# A minibinder for a Bacteroidota cyclic nucleotide-binding domain-containing protein

Target sequence: MIEPLLNHVSRFCTLAPEKLSLLASYFESRTYKKKTVLLREGERCDEKFFIVRGCIHLYYLRKDGSEQTIDFAIENWWTSDFMAFQHTSPAQFSIRAIEPTEVLCITAEHQQQLLDAVPELNLYFHLMFQKSYAAAQMRLRMLYELSKEELYLDFRDHYPAFLQRVPQYLLASFLGFTPEYLSEIRKRFIS

Starting binder: MKRYDFTPFGAETKKQMISMLKWFYGYNDEEIKKLEKMSYDELLDFFNRKMFQLVMVNNYDDEV

The predicted pose of the binder on its target:
Amino acid sequence: MIEPLLNHVSRFCTLAPEKLSLLASYFESRTYKKKTVLLREGERCDEKFFIVRGCIHLYYLRKDGSEQTIDFAIENWWTSDFMAFQHTSPAQFSIRAIEPTEVLCITAEHQQQLLDAVPELNLYFHLMFQKSYAAAQMRLRMLYELSKEELYLDFRDHYPAFLQRVPQYLLASFLGFTPEYLSEIRKRFIS
Amino acid sequence: MKRYDFTPFGAETKKQMISMLKWFYGYNDEEIKKLEKMSYDELLDFFNRKMFQLVMVNNYDDEV
Repeated sequence: MIEPLLNHVSRFCTLAPEKLSLLASYFESRTYKKKTVLLREGERCDEKFFIVRGCIHLYYLRKDGSEQTIDFAIENWWTSDFMAFQHTSPAQFSIRAIEPTEVLCITAEHQQQLLDAVPELNLYFHLMFQKSYAAAQMRLRMLYELSKEELYLDFRDHYPAFLQRVPQYLLASFLGFTPEYLSEIRKRFIS
Repeated sequence: MKRYDFTPFGAETKKQMISMLKWFYGYNDEEIKKLEKMSYDELLDFFNRKMFQLVMVNNYDDEV
């Protein structure tokens, strides 16, 4: 299922057809059932993932054993513990599938080989990280400036399909609500 | 509107909104033409939804 990645790369980077066709040999396709862990906190990580379809969350365990979700990702996004990926070191985060999920995996070693063979892809990955950082900066600002209620209203107004897509307790974890408070908020703002 | 007046990345004009959408989603010329045909209010609604989705959920759903 390499075509979604080829399409995404082609939006940002012009490659000769023979170079574009090389990408498939560097990636492994994997599927994960709902609730399956892609990356476990504490394990050495050497892979990153392009999401072909599905949804994951990035999380860590608090001292009391509860999960803190810090990120979600769906189709056409790159995800991993990127410090761990870069250094093949123990991951500080876990990644789990929220629904049936298909990804394309590449190791750090294979990525270097790919970039040696297709150096034009350096531009593509530079753009992907630049965009991810810009999005993360704005997300941090929104999380600091908006109340939890305002964030929920923004989800309702700008991404209602996501409210249907993910379990409420994960959304609550992400937004910093208890599940009970999120339930109260939903009732108050249904219209 | 019940939320504060906060637009992701502070876009004010149609040109700015389309430029940012193109940068994030890699829209081609045909897709850009569809965005240009939208009214200001239609494009603003599309922009706010797409940027919120990208920022909060890491979503690259690029359908126009």

Nothing was tested at the bench; all structures and effects on binding were predicted by a model.

## The end of the binder's third helix

The first mutant changed valine 57 to tryptophan, and the prediction was that the target would find it a looser partner than the starting design, which remained the reference. Val57 had rested against the target's Phe155, Tyr159 and Phe162. Tryptophan left Phe155, reached Phe72, Ile74, Arg165 and Val166, and hydrogen-bonded to Tyr159. Despite that reach, the indole may have been too bulky to sit comfortably.

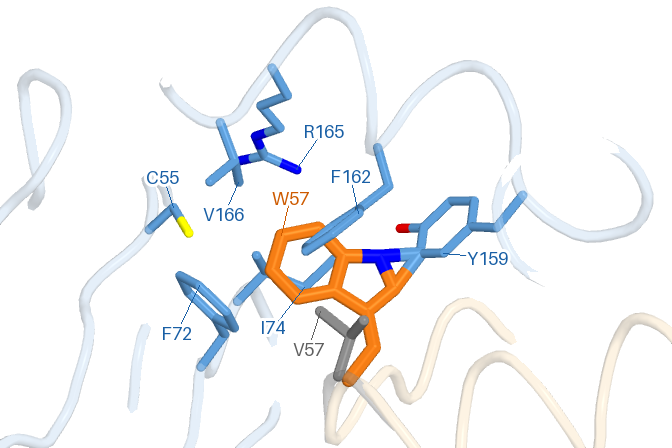
Valine 57 to tryptophan near the target's Phe72, Tyr159 and Phe162, with the old side chain gray, the new one orange and target residues blue. The close-ups each come from a single predicted structure, whose polar contacts are dashed; a bond that most other predictions lack is treated as absent in the text.

Pairing valine 57 to tryptophan with tyrosine 4 to lysine seemed to diminish predicted affinity. Tyr4, in the binder's opening loop, had lain against the target's Leu146, whereas lysine only grazed Glu150. Trp57 again missed Phe155, and neither swap was kept.

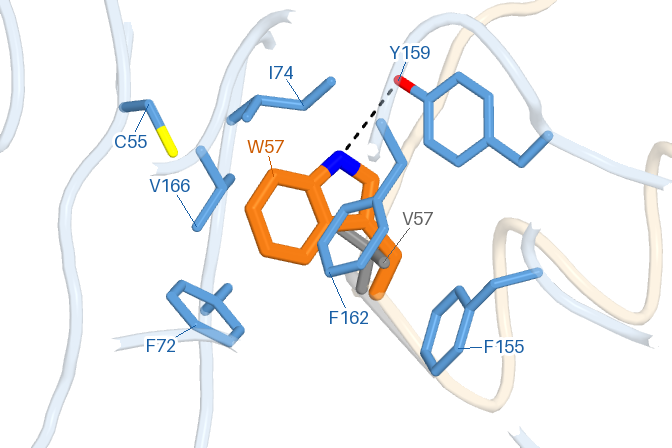
Valine 57 to tryptophan among the target's Ile74, Phe155, Tyr159 and Phe162.

## The binder's loops and the target's Arg11

After glycine 26 to tryptophan and tyrosine 60 to asparagine, the modelled interface was plausibly as stable as before, so the reference stayed. Trp26 kept the backbone hydrogen bond to the target's Arg11 and added packing on Phe12 and Leu127. Asn60 gave up the target's Lys131 but hydrogen-bonded to His8 and the Asn76 backbone. Gains and losses may have cancelled.

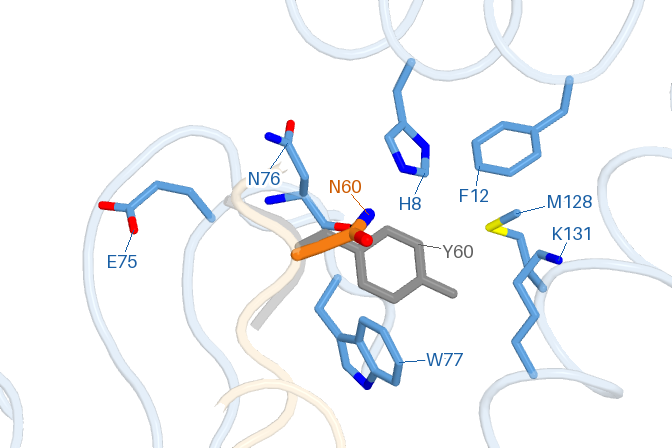
Tyrosine 60 to asparagine beside the target's His8, Asn76, Trp77 and Lys131.

With aspartate 62 to tyrosine, predicted affinity stood above that of the reference, and this mutant took its place. Asp62, in the binder's tail, had formed a salt bridge with the target's Arg11. Tyrosine still lay against that arginine and added a hydrogen bond to His8, while binder residues 57 and 58 gained contact with Ile74. An exposed salt bridge competes with water, so a ring offering both surface and a hydroxyl may have been worth more.

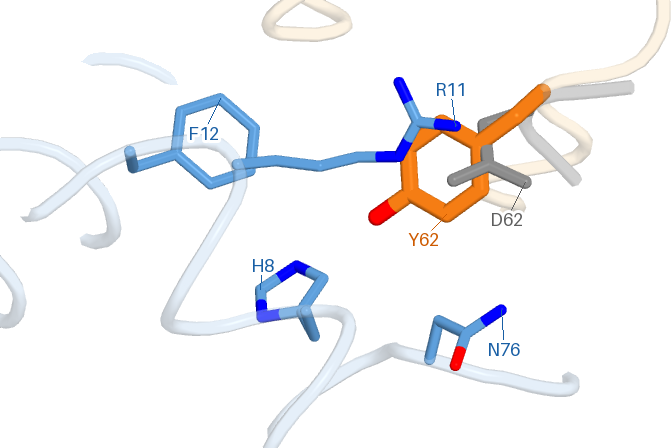
Aspartate 62 to tyrosine next to the target's His8 and Arg11.

When arginine 3 to glutamine and glutamate 31 to arginine were introduced, computed binding declined, and both were dropped. Arg3 had formed salt bridges with the target's Asp154 and Asp157, and Glu31, in the second helix, with Arg11. Neither replacement held a steady contact. Losing complementary charges was the likely cost, though the two shares could not be separated.

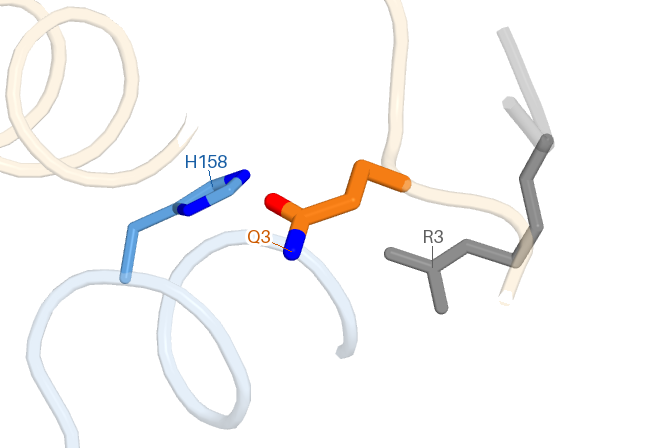
Arginine 3 to glutamine near the target's His158, with the old binder laid onto the new pose.

Introduced into the reference, asparagine 58 to tyrosine and tyrosine 62 to tryptophan produced a predicted loss in binding. Asn58, just past the third helix, had hydrogen-bonded to the target's Asp71, Arg139 and the backbone of Phe72. Tyrosine filled the area without those bonds, and Trp62 likewise touched His8 without bonding to it. The discarded pair suggested that bulk was a poor substitute for well-placed polar groups.

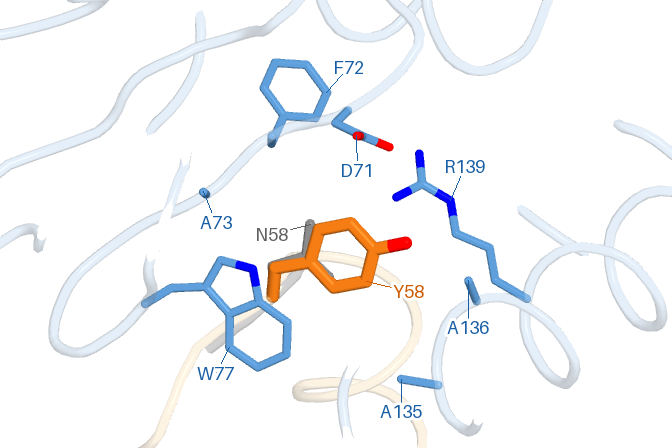
Asparagine 58 to tyrosine among the target's Asp71, Phe72, Trp77 and Arg139.

## Packing along the target's helices

The next mutant carried tyrosine 4 to aspartate and phenylalanine 24 to leucine; the target was expected to find it a looser partner, and it was set aside. Tyr4 had touched the target's Leu146, Glu150 and Asp154, but aspartate found no lasting contact, perhaps repelled by those acids. In the binder's first helix, Leu24 retained the target's Lys131 but lost Ala134.

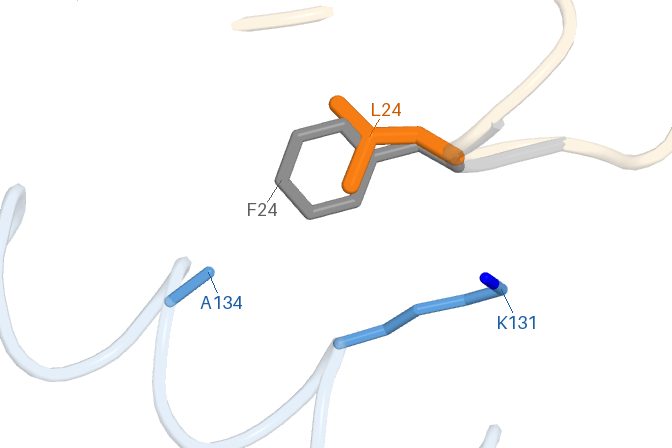
Phenylalanine 24 to leucine beside the target's Lys131 and Ala134.

Valine 55 to leucine seemed to diminish modelled affinity and was not kept. Val55, in the third helix, had nestled against the target's Ala135, Met138 and Arg139. Leucine preserved the backbone hydrogen bond to Arg139 but no longer packed against it, and the binder's Gly26 and Gln53 each lost a hydrogen bond. The longer side chain may have nudged the binder out of position.

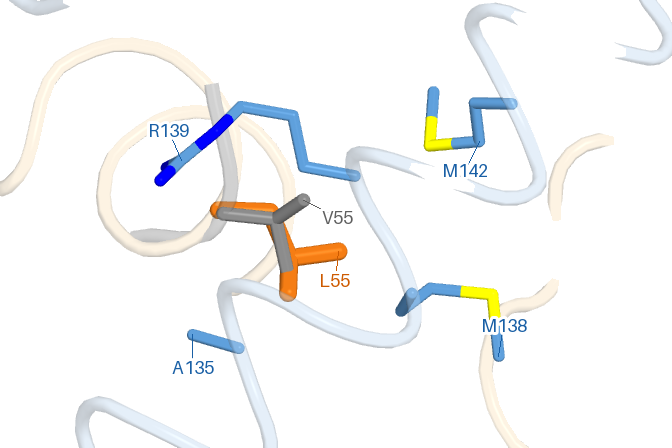
Valine 55 to leucine against the target's Ala135, Met138 and Arg139.

The computed interface after valine 57 to isoleucine was plausibly as stable as before, leaving the reference unchanged. Isoleucine touched the same target residues: Ile74, Phe155, Tyr159 and Phe162. This patch apparently accepted one extra carbon without rewarding it.

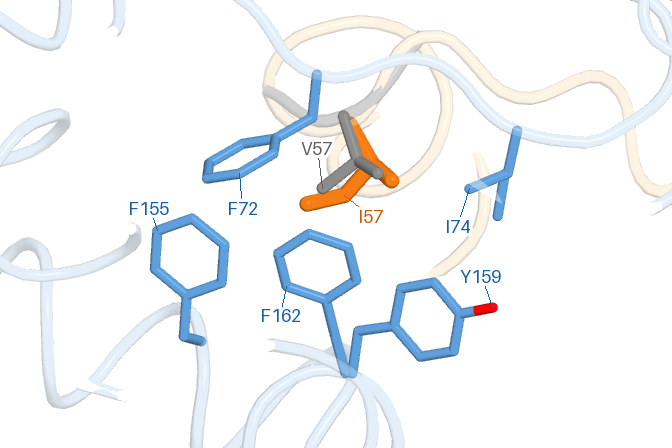
Valine 57 to isoleucine among the target's Ile74, Phe155, Tyr159 and Phe162.

Predicted affinity after phenylalanine 24 to leucine alone stood below that of the reference. Where the ring had covered the target's Lys131 and Ala134, leucine merely brushed Lys131 and Phe12, and the binder's Phe9 lost hold of Ala134 and Met138. Hydrophobicity alone was apparently not enough at this position, so Phe24 stayed.

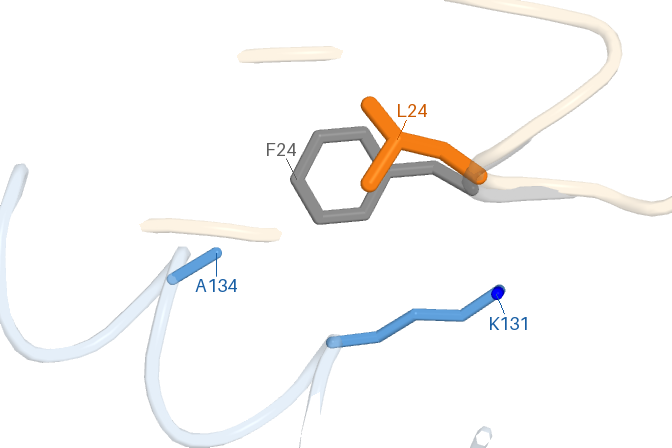
Phenylalanine 24 to leucine near the target's Lys131 and Ala134.

When phenylalanine 9 to leucine and phenylalanine 52 to threonine were introduced, modelled binding declined, and neither was retained. Leu9, in the opening loop, slipped off the target's Ala134 and Met138. Phe52, in the third helix, had spanned the target's Met142, Asp154, Phe155, His158 and Tyr159, while threonine reached only His158. Its new hydrogen bond there probably could not repay the packing lost with two rings.

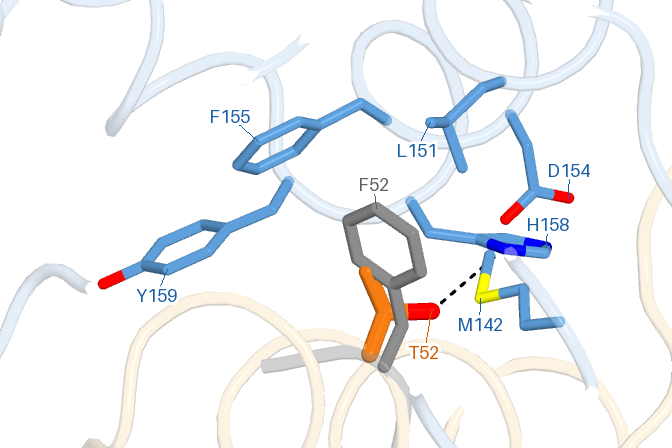
Phenylalanine 52 to threonine facing the target's Met142, Phe155, His158 and Tyr159.

## The third helix and the loops at either end

Introduced into the reference, valine 57 to threonine and asparagine 59 to histidine produced a predicted gain in binding, and this mutant became the reference. Threonine, close to valine in shape, kept the target's Phe155, Tyr159 and Phe162 but let go of Ile74. His59 preserved asparagine's contact with Ile74 and hydrogen bond to Tyr159, adding packing and a hydrogen bond with Glu75. That link was a plausible explanation, although neither swap was tested alone.

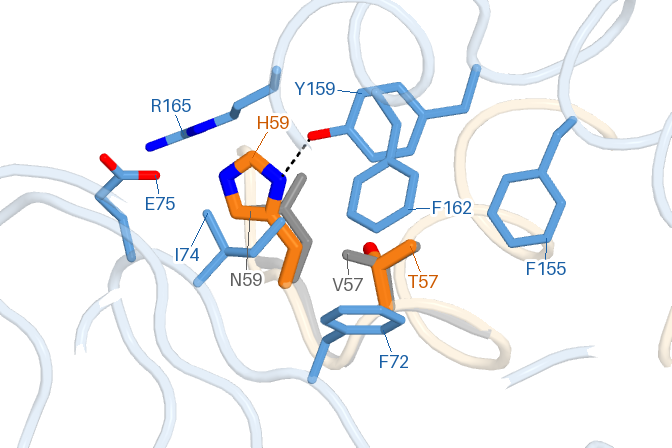
Valine 57 to threonine and asparagine 59 to histidine near the target's Ile74, Glu75 and Tyr159.

With proline 8 to lysine and phenylalanine 9 to tyrosine, the target was expected to find the binder a tighter partner, and both swaps joined the reference. Pro8 had scarcely reached the target's Met138; lysine formed a salt bridge with Glu145, despite the like charge of nearby Arg141. Tyr9 stayed on Met138 but not Ala134, and the binder's Met1 and Arg3 gained contacts. The new charge pair or a resettled loop could have been responsible.

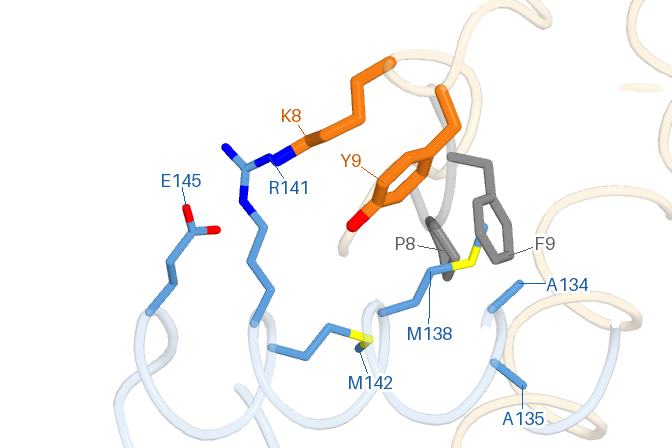
Proline 8 to lysine and phenylalanine 9 to tyrosine beside the target's Met138, Arg141 and Glu145.

Valine 55 to isoleucine with methionine 56 to lysine seemed to diminish predicted affinity, and the pair was dropped. Ile55 kept valine's contacts. Met56 had fitted among the target's Arg139, Met142, Phe155 and Phe174, and lysine traded Arg139 for Leu151. Placing a charge in such oily surroundings without a salt bridge was the likelier penalty.

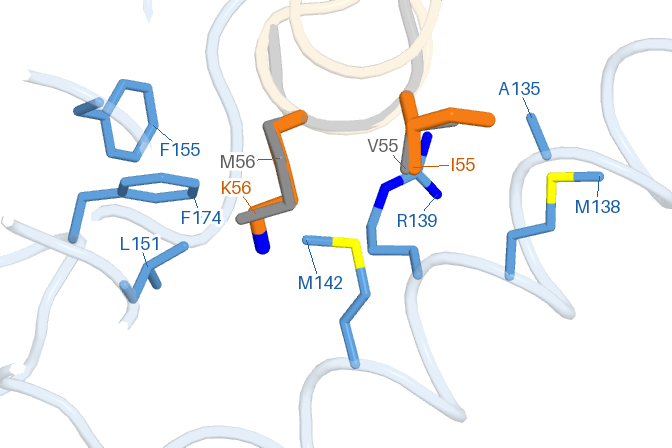
Valine 55 to isoleucine and methionine 56 to lysine among the target's Met138, Arg139, Met142 and Phe155.

After glutamine 53 to asparagine, the modelled interface was plausibly as stable as before, and the reference stood. Both amides lay against the target's Tyr159, so side-chain length appeared to matter little here.

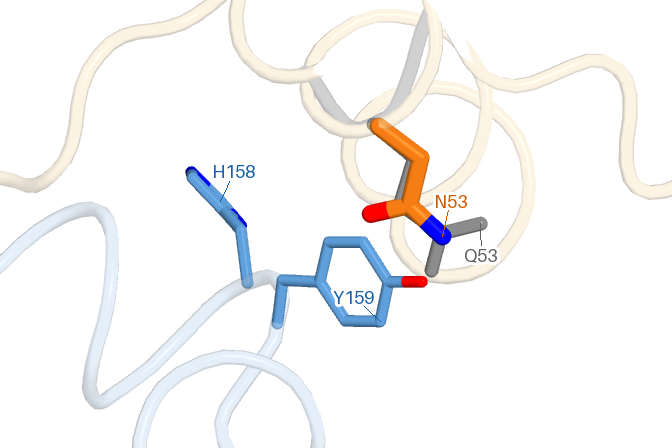
Glutamine 53 to asparagine beside the target's His158 and Tyr159.

Computed affinity after arginine 3 to tyrosine and tyrosine 9 to serine stood below that of the reference. Tyr3 spread over the target's Leu146, Glu150, Leu153 and Asp154 but forfeited the salt bridges to Asp154 and Asp157, while Ser9 hardly reached Met138. Either loss could have mattered, and neither swap was kept.

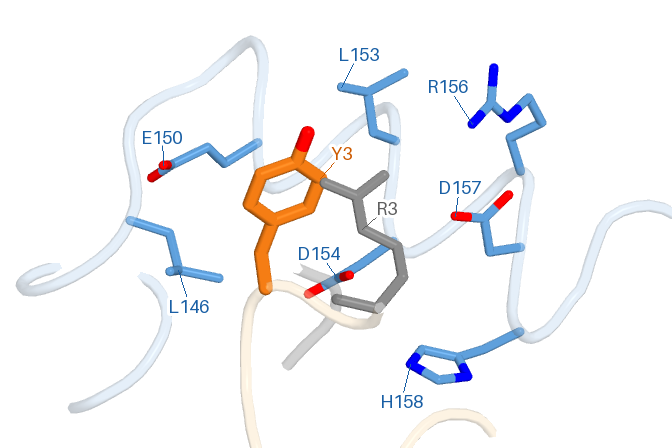
Arginine 3 to tyrosine near the target's Leu153, Asp154 and Asp157.

## What the target wants from a binder

The best design carried five swaps, giving Lys8, Tyr9, Thr57, His59 and Tyr62. It was predicted to bind far better than the start, with a confidently modelled interface.

Final binder: MKRYDFTKYGAETKKQMISMLKWFYGYNDEEIKKLEKMSYDELLDFFNRKMFQLVMTNHYDYEV

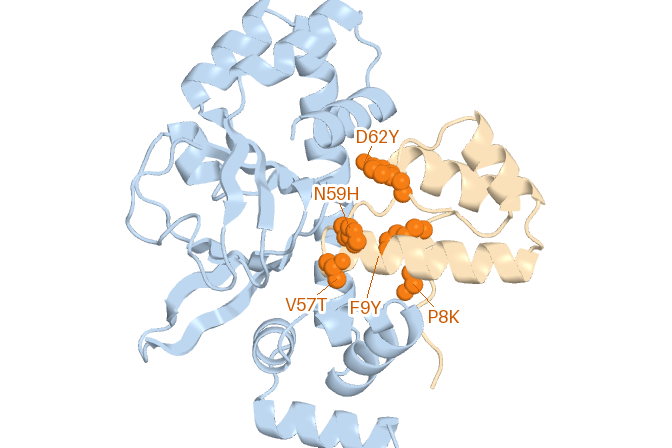
The final complex, with the target pale blue, the binder pale orange and side chains that differ from the start as orange spheres.

The predictions favored a hydrophobic core, with the binder's Phe52 and Met56 on the target's Met142 and Phe155, and its Phe24 on Lys131 and Ala134. They preferred compact, beta-branched residues at binder positions 55 and 57, and rings at 4 and 9.

Around that core, they favored matched polar partners from binder to target: Asn58 to Asp71 and Arg139, His59 to Glu75, Tyr62 to His8, Arg3 to Asp154 and Asp157, Lys8 to Glu145, and Glu31 to Arg11. Only the swap to Tyr62 was isolated as a gain; several other preferences rested on paired swaps.

The predictions disfavored tryptophan at binder position 57 and leucine at 24 or 55, along with mutants that buried a charge at 56, removed the ring at 52, or traded the polar network at 58 for bulk.